The starting design was a 116-residue nanobody, modelled against the helical face and adjoining loops of a response regulator receiver protein from Desulfobacterales. Every change in binding described here was a computational prediction, as were the structures, and none was confirmed by measurement.

Target sequence: MQTIIVADDDTNLRTMLRQILEIENYHVIEADNGQKVIDYVNEHPVDLVITDLIMPKKEGIETINELSKLFPDLPIFAMSGACMTDSKLYLEIAKKLGVVQTFLKPFDINEMLNAVKSVL

Starting nanobody: QVQLQESGGGLVQPGGSLRLSCAASGDVSRINLIGWYRQSPGKQRELVATINSNGYTYHVYSVKGRFTISRENAKNAWYLQMNSLKPEDTGVYYCHALLEGRRQSWGQGTQVTVSS

Predicted structure:
């Protein structure tokens, strides 16, 4: 059973993503900040991280940078909100840090599910 | 543990409406998420809409504004109101339940056909 971390401080979206991924038989770990992601990956095997770029305490960009250095083979998807200017910039930065795929909110969950299946 | 039965499918013209029903029996108190999925001819099954135990709903973009998922707790029933139907909405619609402990249950499906 493959393990996915979903990191987002939006509780409704995060819970929905977890539940939908569990339907596809993934083990899902929820995090509401980047430090929880880092702590978990250091202690447990993880097959994919899906993270929002804007989170309290530890931002998603910092989390992606740290994961890419410590776990270069760990695939990462990045999500960002609907503000076109800031969202495009953050997603471009995430791509340069090596994320596998980016998602601009609101996104089609079927597109996210297809991307997950293609990586795992 | 949970049995699901869909109903309400049928043949309808473009622009028409249908209301799908999903009746649940068994350990219904353990349902965490109800979803409607559809399988169009020649395609894989895809998510259409969900509603969780807190009442939070999600609809995919292709149906947002046209379809509405809802629940009726007193009847252990969930509904998908489908308005402004298009030929691309044609397919078999399945009710799905995600239960506590990651257990899942699928209904048998109900055919929806939108024909010009």
């Amino acid at each position: 059973m493959q393990t996915i971390i979903v990191a987002d401080d939006d509780t409704n979206l995060r819970t929905m993503l977890r539940q939908i991924l569990e339907i596809e038989n993934y083990h899902v770990i929820e995090a509401d900040n980047g430090q929880k992601v880092i702590d978990y990956v250091n202690e447990h095997p993880v097959d994919l991280v899906i993270t929002d770029l804007i989170m309290p305490k530890k931002e998603g960009i910092e989390t992606i940078n740290e994961l890419s250095k410590l776990f270069p083979d760990l695939p990462i998807f990045a999500m960002s909100g609907a503000c076109m200017t800031d969202s495009k910039l953050y997603l471009e930065i995430a791509k340069k840090l090596g994320v596998v795929q980016t998602f601009l909110k609101p996104f089609d969950i079927n597109e996210m599910l297809n991307a997950v299946k293609s990586v795992l | 543990q949970v049995q699901l039965q869909e109903s309400g499918g049928g043949l309808v013209q473009p622009g028409g409406s249908l209301r799908l029903s999903c009746a649940a029996s068994g350990d219904v108190s353990r349902i965490n998420l109800i979803g409607w999925y559809r399988q169009s001819p020649g395609k894989q099954r895809e998510l259409v809409a969900t509603i969780n135990s807190n009442g939070y709903t999600y609809h995919v973009y292709s149906v947002k504004g046209r379809f509405t998922i809802s629940r009726e707790n007193a009847k252990n029933a969930w509904y998908l109101q489908m308005n402004s139907l298009k030929p691309e909405d044609t397919g078999v619609y399945y009710c799905h339940a995600l239960l506590e402990g990651r257990r899942q249950s699928w209904g048998q499906g109900t055919q929806v056909t939108v024909s010009s």

Residues were numbered sequentially along each chain, not by an antibody scheme. The nanobody's CDR1 and CDR3 loops lay against the target's Gln19 and Ile23, and CDR2 against Asn12, Met16 and Ile109. From the framework, Leu47 reached the target's Ile20, Ile109 and Asn110, and Tyr61 reached Pro106. Below, mutated residues are the binder's, and their contact partners are the target's.

Round 1 changed Arg102 to Ser in CDR3, where the arginine had hydrogen-bonded to His27. Predicted binding held about level. The serine only grazed Glu22, suggesting that the lost bond had contributed little.

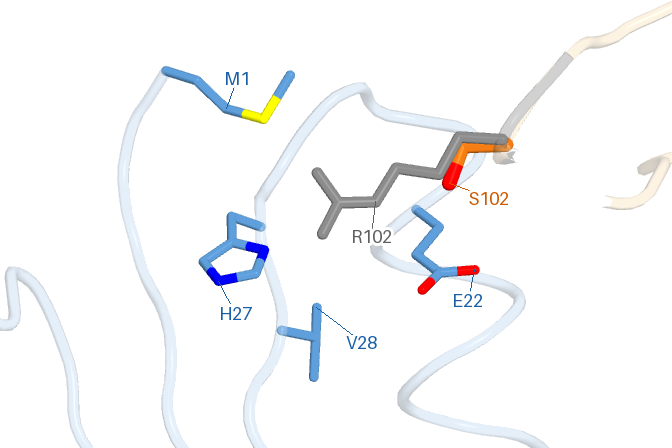
Arg102 to Ser near the target's Glu22 and His27, with the old side chain gray, the new one orange and target residues blue. In every panel, a dashed line is a polar contact in that particular model; the text follows the consensus of the predictions, so the two can differ.

Round 2 combined Leu33 to Ile in CDR1 with Thr50 to Trp in CDR2. The leucine had rested on Gln19, and the threonine had brushed Met16. Our model estimated that the pair greatly diminished binding. No reliable pose emerged, so neither mutation could be singled out, although tryptophan may have been too bulky.

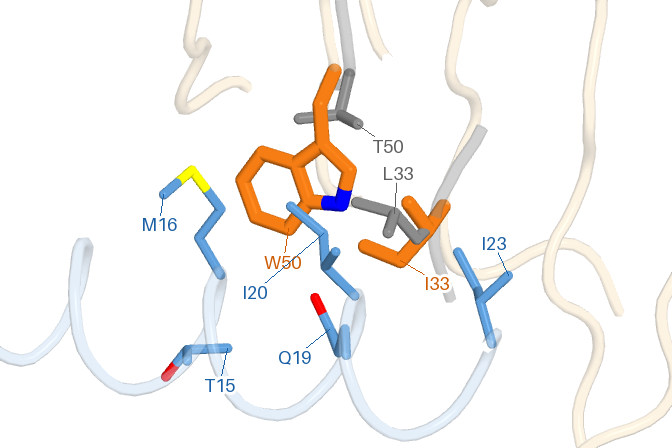
Leu33 to Ile and Thr50 to Trp, with the target's Met16, Gln19 and Ile20.

Round 3 changed Tyr56 to Phe and Tyr58 to Leu in CDR2. Tyr56 had touched Asn12 and Met16, while Tyr58 had touched Met16 and Ile109 and hydrogen-bonded to the Ile109 backbone. Computed against the running best, the outcome was positive for binding, and both mutations were kept. Phe56 retained Asn12 and Leu58 retained Ile109. The binder's Leu33, Thr50 and Asn52 gained packing against Met16, while its Leu47 lost contact with Ile109 and a backbone bond to Asn110. Less polar side chains may have let the loop settle around the methionine.

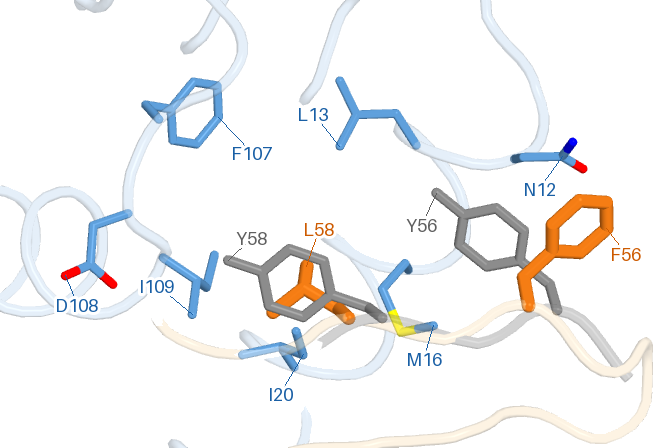
Tyr56 to Phe and Tyr58 to Leu, with the target's Asn12, Met16 and Ile109.

Round 4 changed Thr50, now lying against Met16, to Gly. The modelled interaction was reinforced, and the glycine was carried forward. It made only marginal contact with Met16, but the binder's Asn52 gained a hydrogen bond to Gln19. Removing the side chain probably allowed a closer fit to the helix.

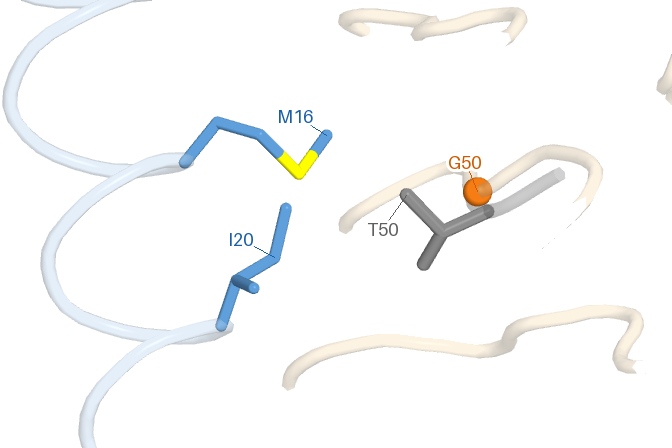
Thr50 to Gly, with the target's Met16 and Ile20.

Round 5 paired Leu33 to Thr with Gln104 to Ile in CDR3. Leu33 had covered Met16 and Gln19, and Gln104 had leaned on Ile23 and hydrogen-bonded to its backbone. With these mutations, the binder was predicted to grip the target far worse. No dependable pose was found. Lost nonpolar bulk at 33 or lost hydrogen bonding at 104 could have been responsible.

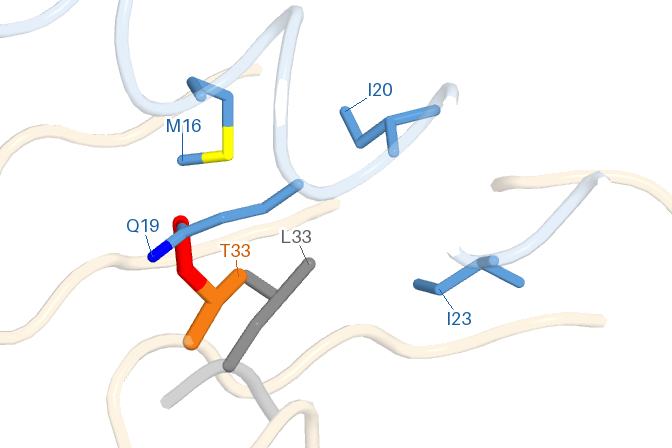
Leu33 to Thr, with the target's Met16, Gln19, Ile20 and Ile23.

Round 6 tested Leu33 to Ile alone, at the same contact with Met16 and Gln19. The variant fell far below the running best in predicted binding and could not be placed with confidence. Isoleucine matches leucine in size but branches nearer the backbone, so shape appeared to matter. This mutation could have sufficed to explain round 2.

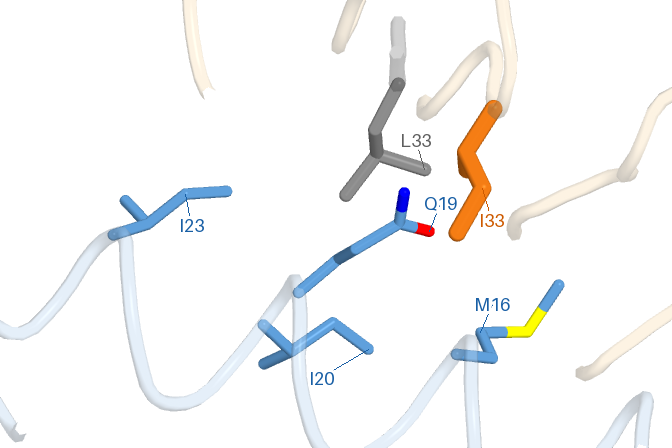
Leu33 to Ile, with the target's Met16, Gln19, Ile20 and Ile23.

Round 7 changed Ile51 to Leu in CDR2 and Gln104 to Phe. Ile51 had made no stable contact, whereas Gln104 had engaged the side chain and backbone of Ile23. The predicted consequence was weaker binding. Leu51 skimmed Met16, and Phe104 lay against Glu22 and Ile23. The ring could not replace the backbone hydrogen bond, a possible cost that was not separated from the effect of Leu51.

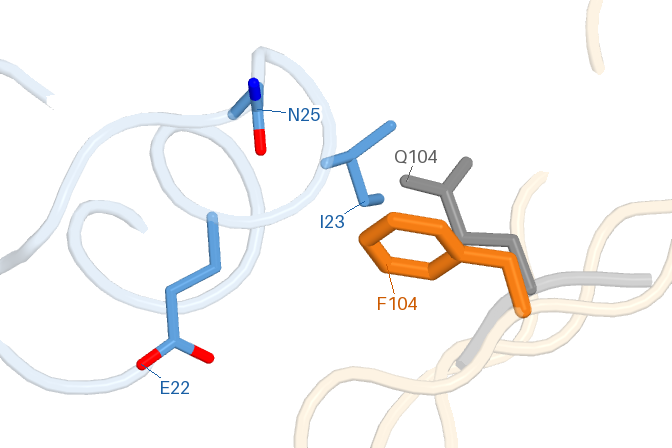
Gln104 to Phe, with the target's Glu22, Ile23 and Asn25.

Round 8 combined Leu58 to Tyr with Arg102 to Ile. In the running best, Leu58 touched Met16 and Ile109, and Arg102 touched Met1 and Glu22. Our model estimated that binding diminished. Tyr58 exchanged Ile109 for Ile20, and Ile102 kept only Glu22. Either loss might have contributed.

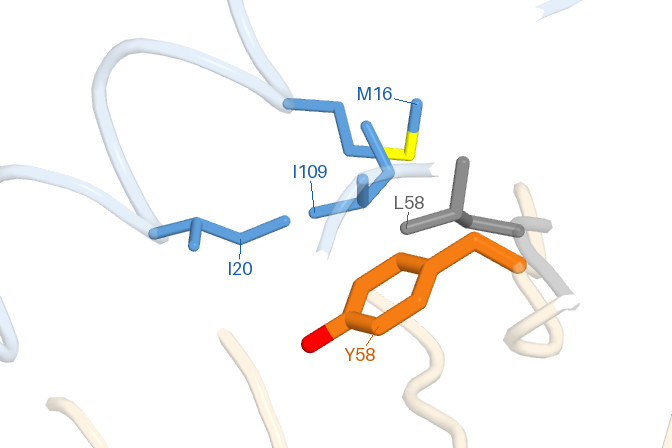
Leu58 to Tyr, with the target's Met16, Ile20 and Ile109.

Round 9 isolated Leu58 to Tyr, again replacing the residue between Met16 and Ile109. The computed outcome was negative for binding. The tyrosine touched Ile109 and hydrogen-bonded to its backbone and to Asp108, but left Met16. A compact side chain bridging both hydrophobic residues was apparently worth more than the added bonds.

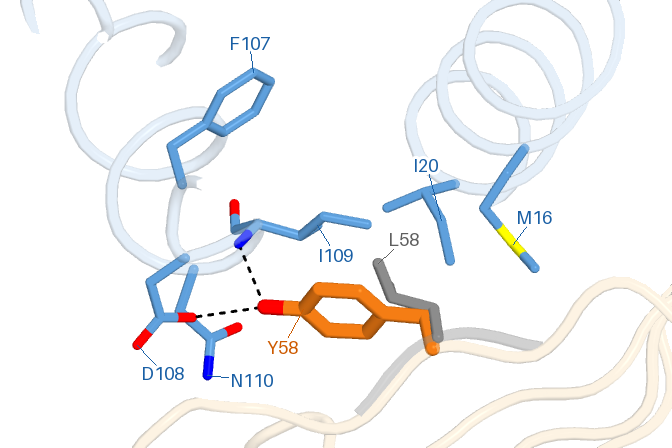
Leu58 to Tyr, with the target's Met16, Asp108 and Ile109.

Round 10 changed Leu33, still against Met16 and Gln19, to Asn. The predicted interaction was severely undermined, with no trustworthy pose. Asparagine branches like leucine but is shorter and polar, so this site seemed to need hydrophobicity as well as shape.

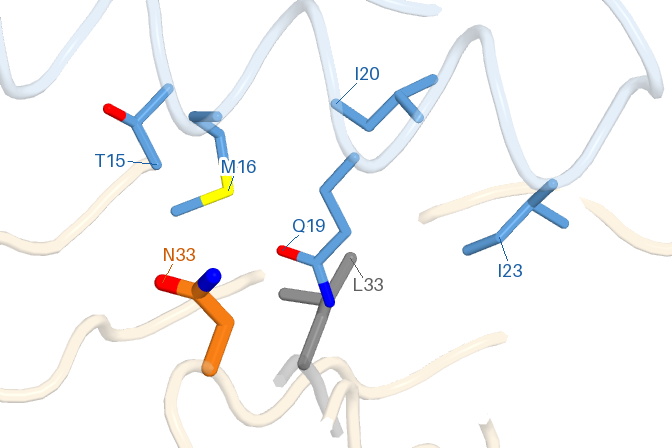
Leu33 to Asn, with the target's Met16, Gln19, Ile20 and Ile23.

Round 11 changed Arg102 to Gly and Gln104 to Ser, replacing the side chains that met Met1, Glu22 and Ile23. The binder was expected to grip the target much less well. Neither new residue held a contact, although the binder's Tyr61 gained a backbone hydrogen bond to Asp108. Shortening both together probably left this edge of CDR3 unanchored.

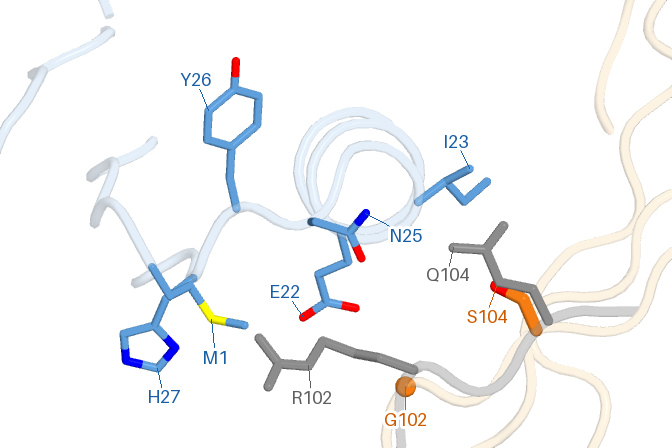
Arg102 to Gly and Gln104 to Ser, with the target's Met1, Glu22 and Ile23.

Round 12 changed His96 to Pro and Arg102 to Leu in CDR3. The histidine had touched Ile23, and the arginine Met1 and Glu22. This variant was predicted to outbind the running best and replaced it. Pro96 kept Ile23 and Leu102 kept Glu22. Elsewhere in the binder, Leu33 reached Ile20, and framework Tyr37 met Ile23 and hydrogen-bonded to Glu24. The compact proline may have let the helix approach the framework, although neither mutation was tested alone.

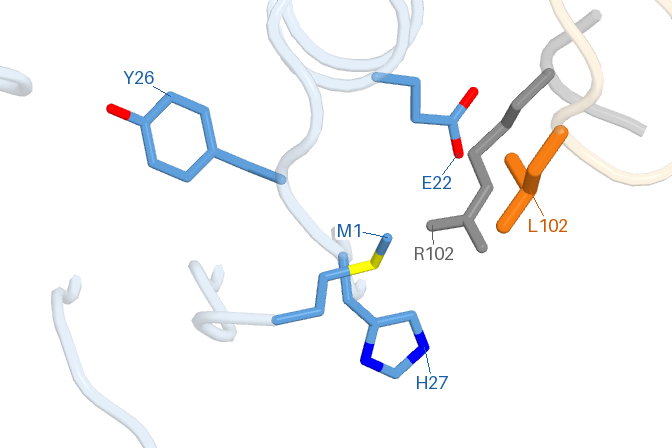
Arg102 to Leu, with the target's Met1, Glu22 and His27.

Round 13 paired Asn32 to Asp in CDR1 with Phe56 to Trp. Asn32 had just reached Gln19, and Phe56 lay on Asn12 and Met16. Predicted binding held, and the running best stood. Asp32 remained peripheral, and Trp56 touched only Asn12, suggesting that a larger ring offered no advantage.

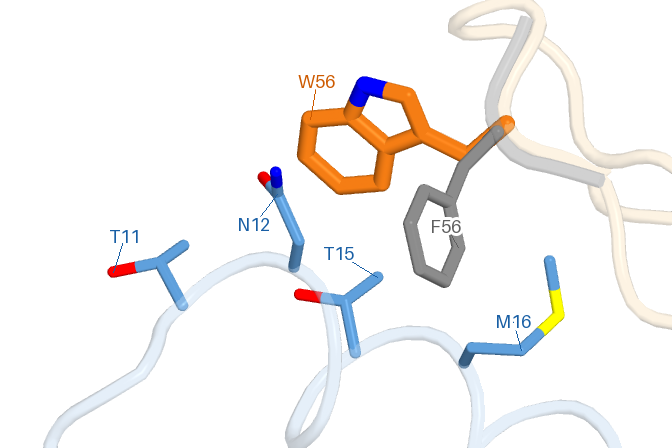
Phe56 to Trp, with the target's Asn12 and Met16.

Round 14 combined Asn32 to Lys, at the fringe of Gln19, with Gln104 to Ser. The glutamine now touched Ile23 and hydrogen-bonded to Asn25 and the backbones of Glu22 and Ile23. Our model estimated that binding was essentially unchanged. Lys32 stayed marginal, Ser104 made no lasting contact, and the binder's Pro96 lost Ile23. The contacts did not explain this tolerance.

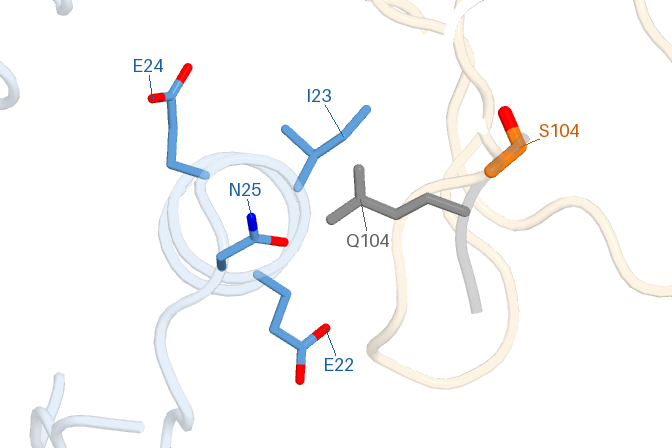
Gln104 to Ser, with the target's Glu22, Ile23 and Asn25.

Round 15 changed Pro96 to Leu together with Gln104 to Ser. Both original residues had touched Ile23, and the glutamine had supplied the hydrogen bonds just described. Computed against the running best, the result was negative for binding. Leu96 kept Ile23 and Ser104 grazed it, but the binder's Leu33 lost Ile20 and its Tyr37 lost Glu24. Since Ser104 had been tolerated in round 14, the bulkier Leu96 was the likelier cause, perhaps by holding the helix away.

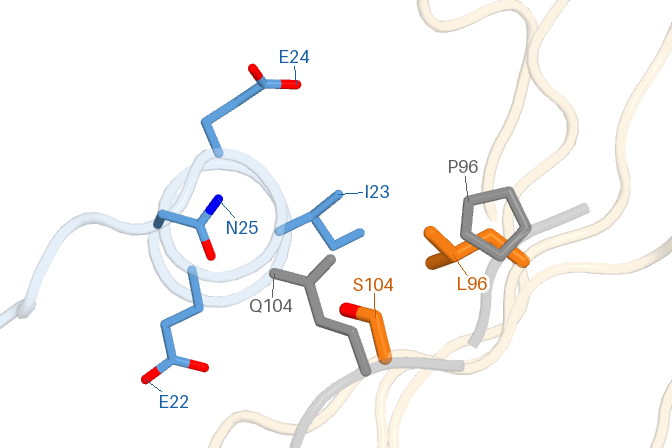
Pro96 to Leu and Gln104 to Ser, with the target's Glu22, Ile23 and Glu24.

Round 16 paired Leu58 to Tyr with Leu98 to Tyr in CDR3. Leu58 had bridged Met16 and Ile109, and Leu98 had covered Gln19, Glu22 and Ile23. The modelled interaction was greatly undermined, and no credible pose resulted. Tyr58 alone had been less damaging in an earlier design, so crowding by Tyr98 may have added to the loss.

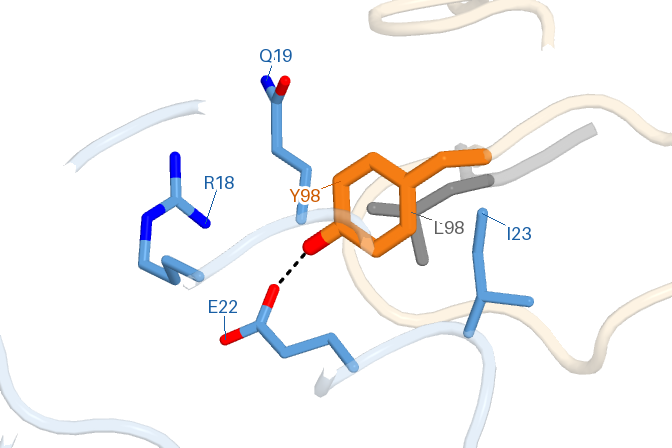
Leu98 to Tyr, with the target's Gln19, Glu22 and Ile23.

Round 17 changed Leu58, between Met16 and Ile109, to Arg. The binder was predicted to grip the target far worse, and its placement was uncertain. A long, charged side chain probably suited this hydrophobic site poorly, despite the nearby Asp108.

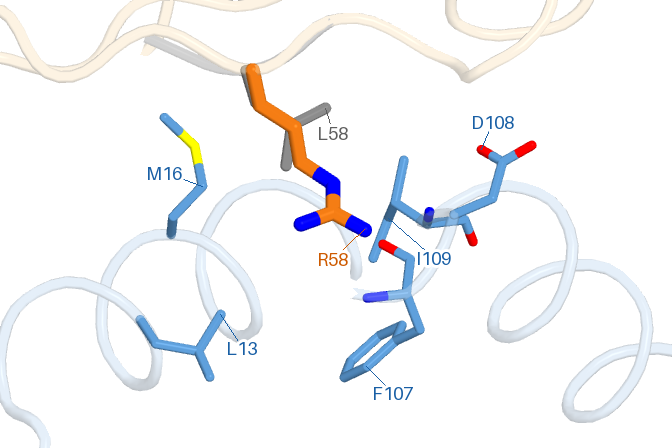
Leu58 to Arg, laid onto the earlier design's pose, with the target's Met16, Asp108 and Ile109.

The best design overall came from round 12 and carried Gly50, Phe56, Leu58, Pro96 and Leu102. Its predicted binding was far better than that of the start, and its interface was modelled with confidence.

Final nanobody: QVQLQESGGGLVQPGGSLRLSCAASGDVSRINLIGWYRQSPGKQRELVAGINSNGFTLHVYSVKGRFTISRENAKNAWYLQMNSLKPEDTGVYYCPALLEGLRQSWGQGTQVTVSS

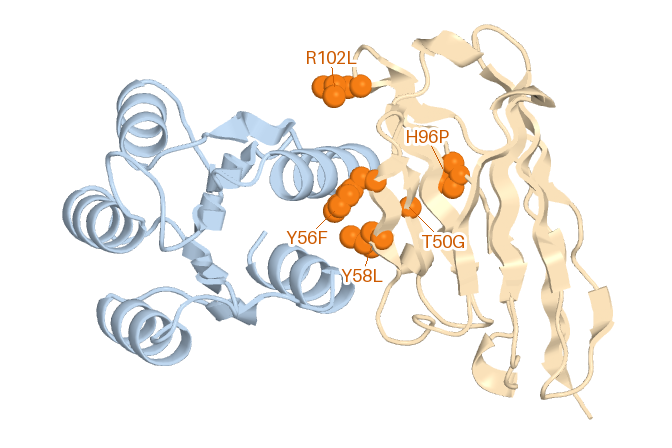
The final complex, with the target pale blue, the binder pale orange and side chains that differ from the start as orange spheres.

The predictions favored close, mostly nonpolar coverage of the target's Met16, Ile20, Ile23 and Ile109. In the binder, they called most clearly for leucine at 33, spanning Met16 to Ile23, leucine at 58, bridging Met16 and Ile109, and glycine at 50. The best design also had an aromatic ring at 56, leucines at 47 and 98, and Pro96 with Leu102, whose benefit was seen only as a pair. Around this core, the binder's Tyr37, Asn52 and Tyr61 hydrogen-bonded to the target's Glu24, Gln19 and Pro106–Asp108 loop, respectively. Gln104 added further bonds but was replaceable in one variant, and position 32 tolerated either charge.

The predictions disfavored isoleucine or polar residues at 33, tyrosine or arginine at 58, and shortening 102 and 104 together. Larger side chains at 50, 96 and 98 also accompanied predicted losses, though only in combination with other mutations.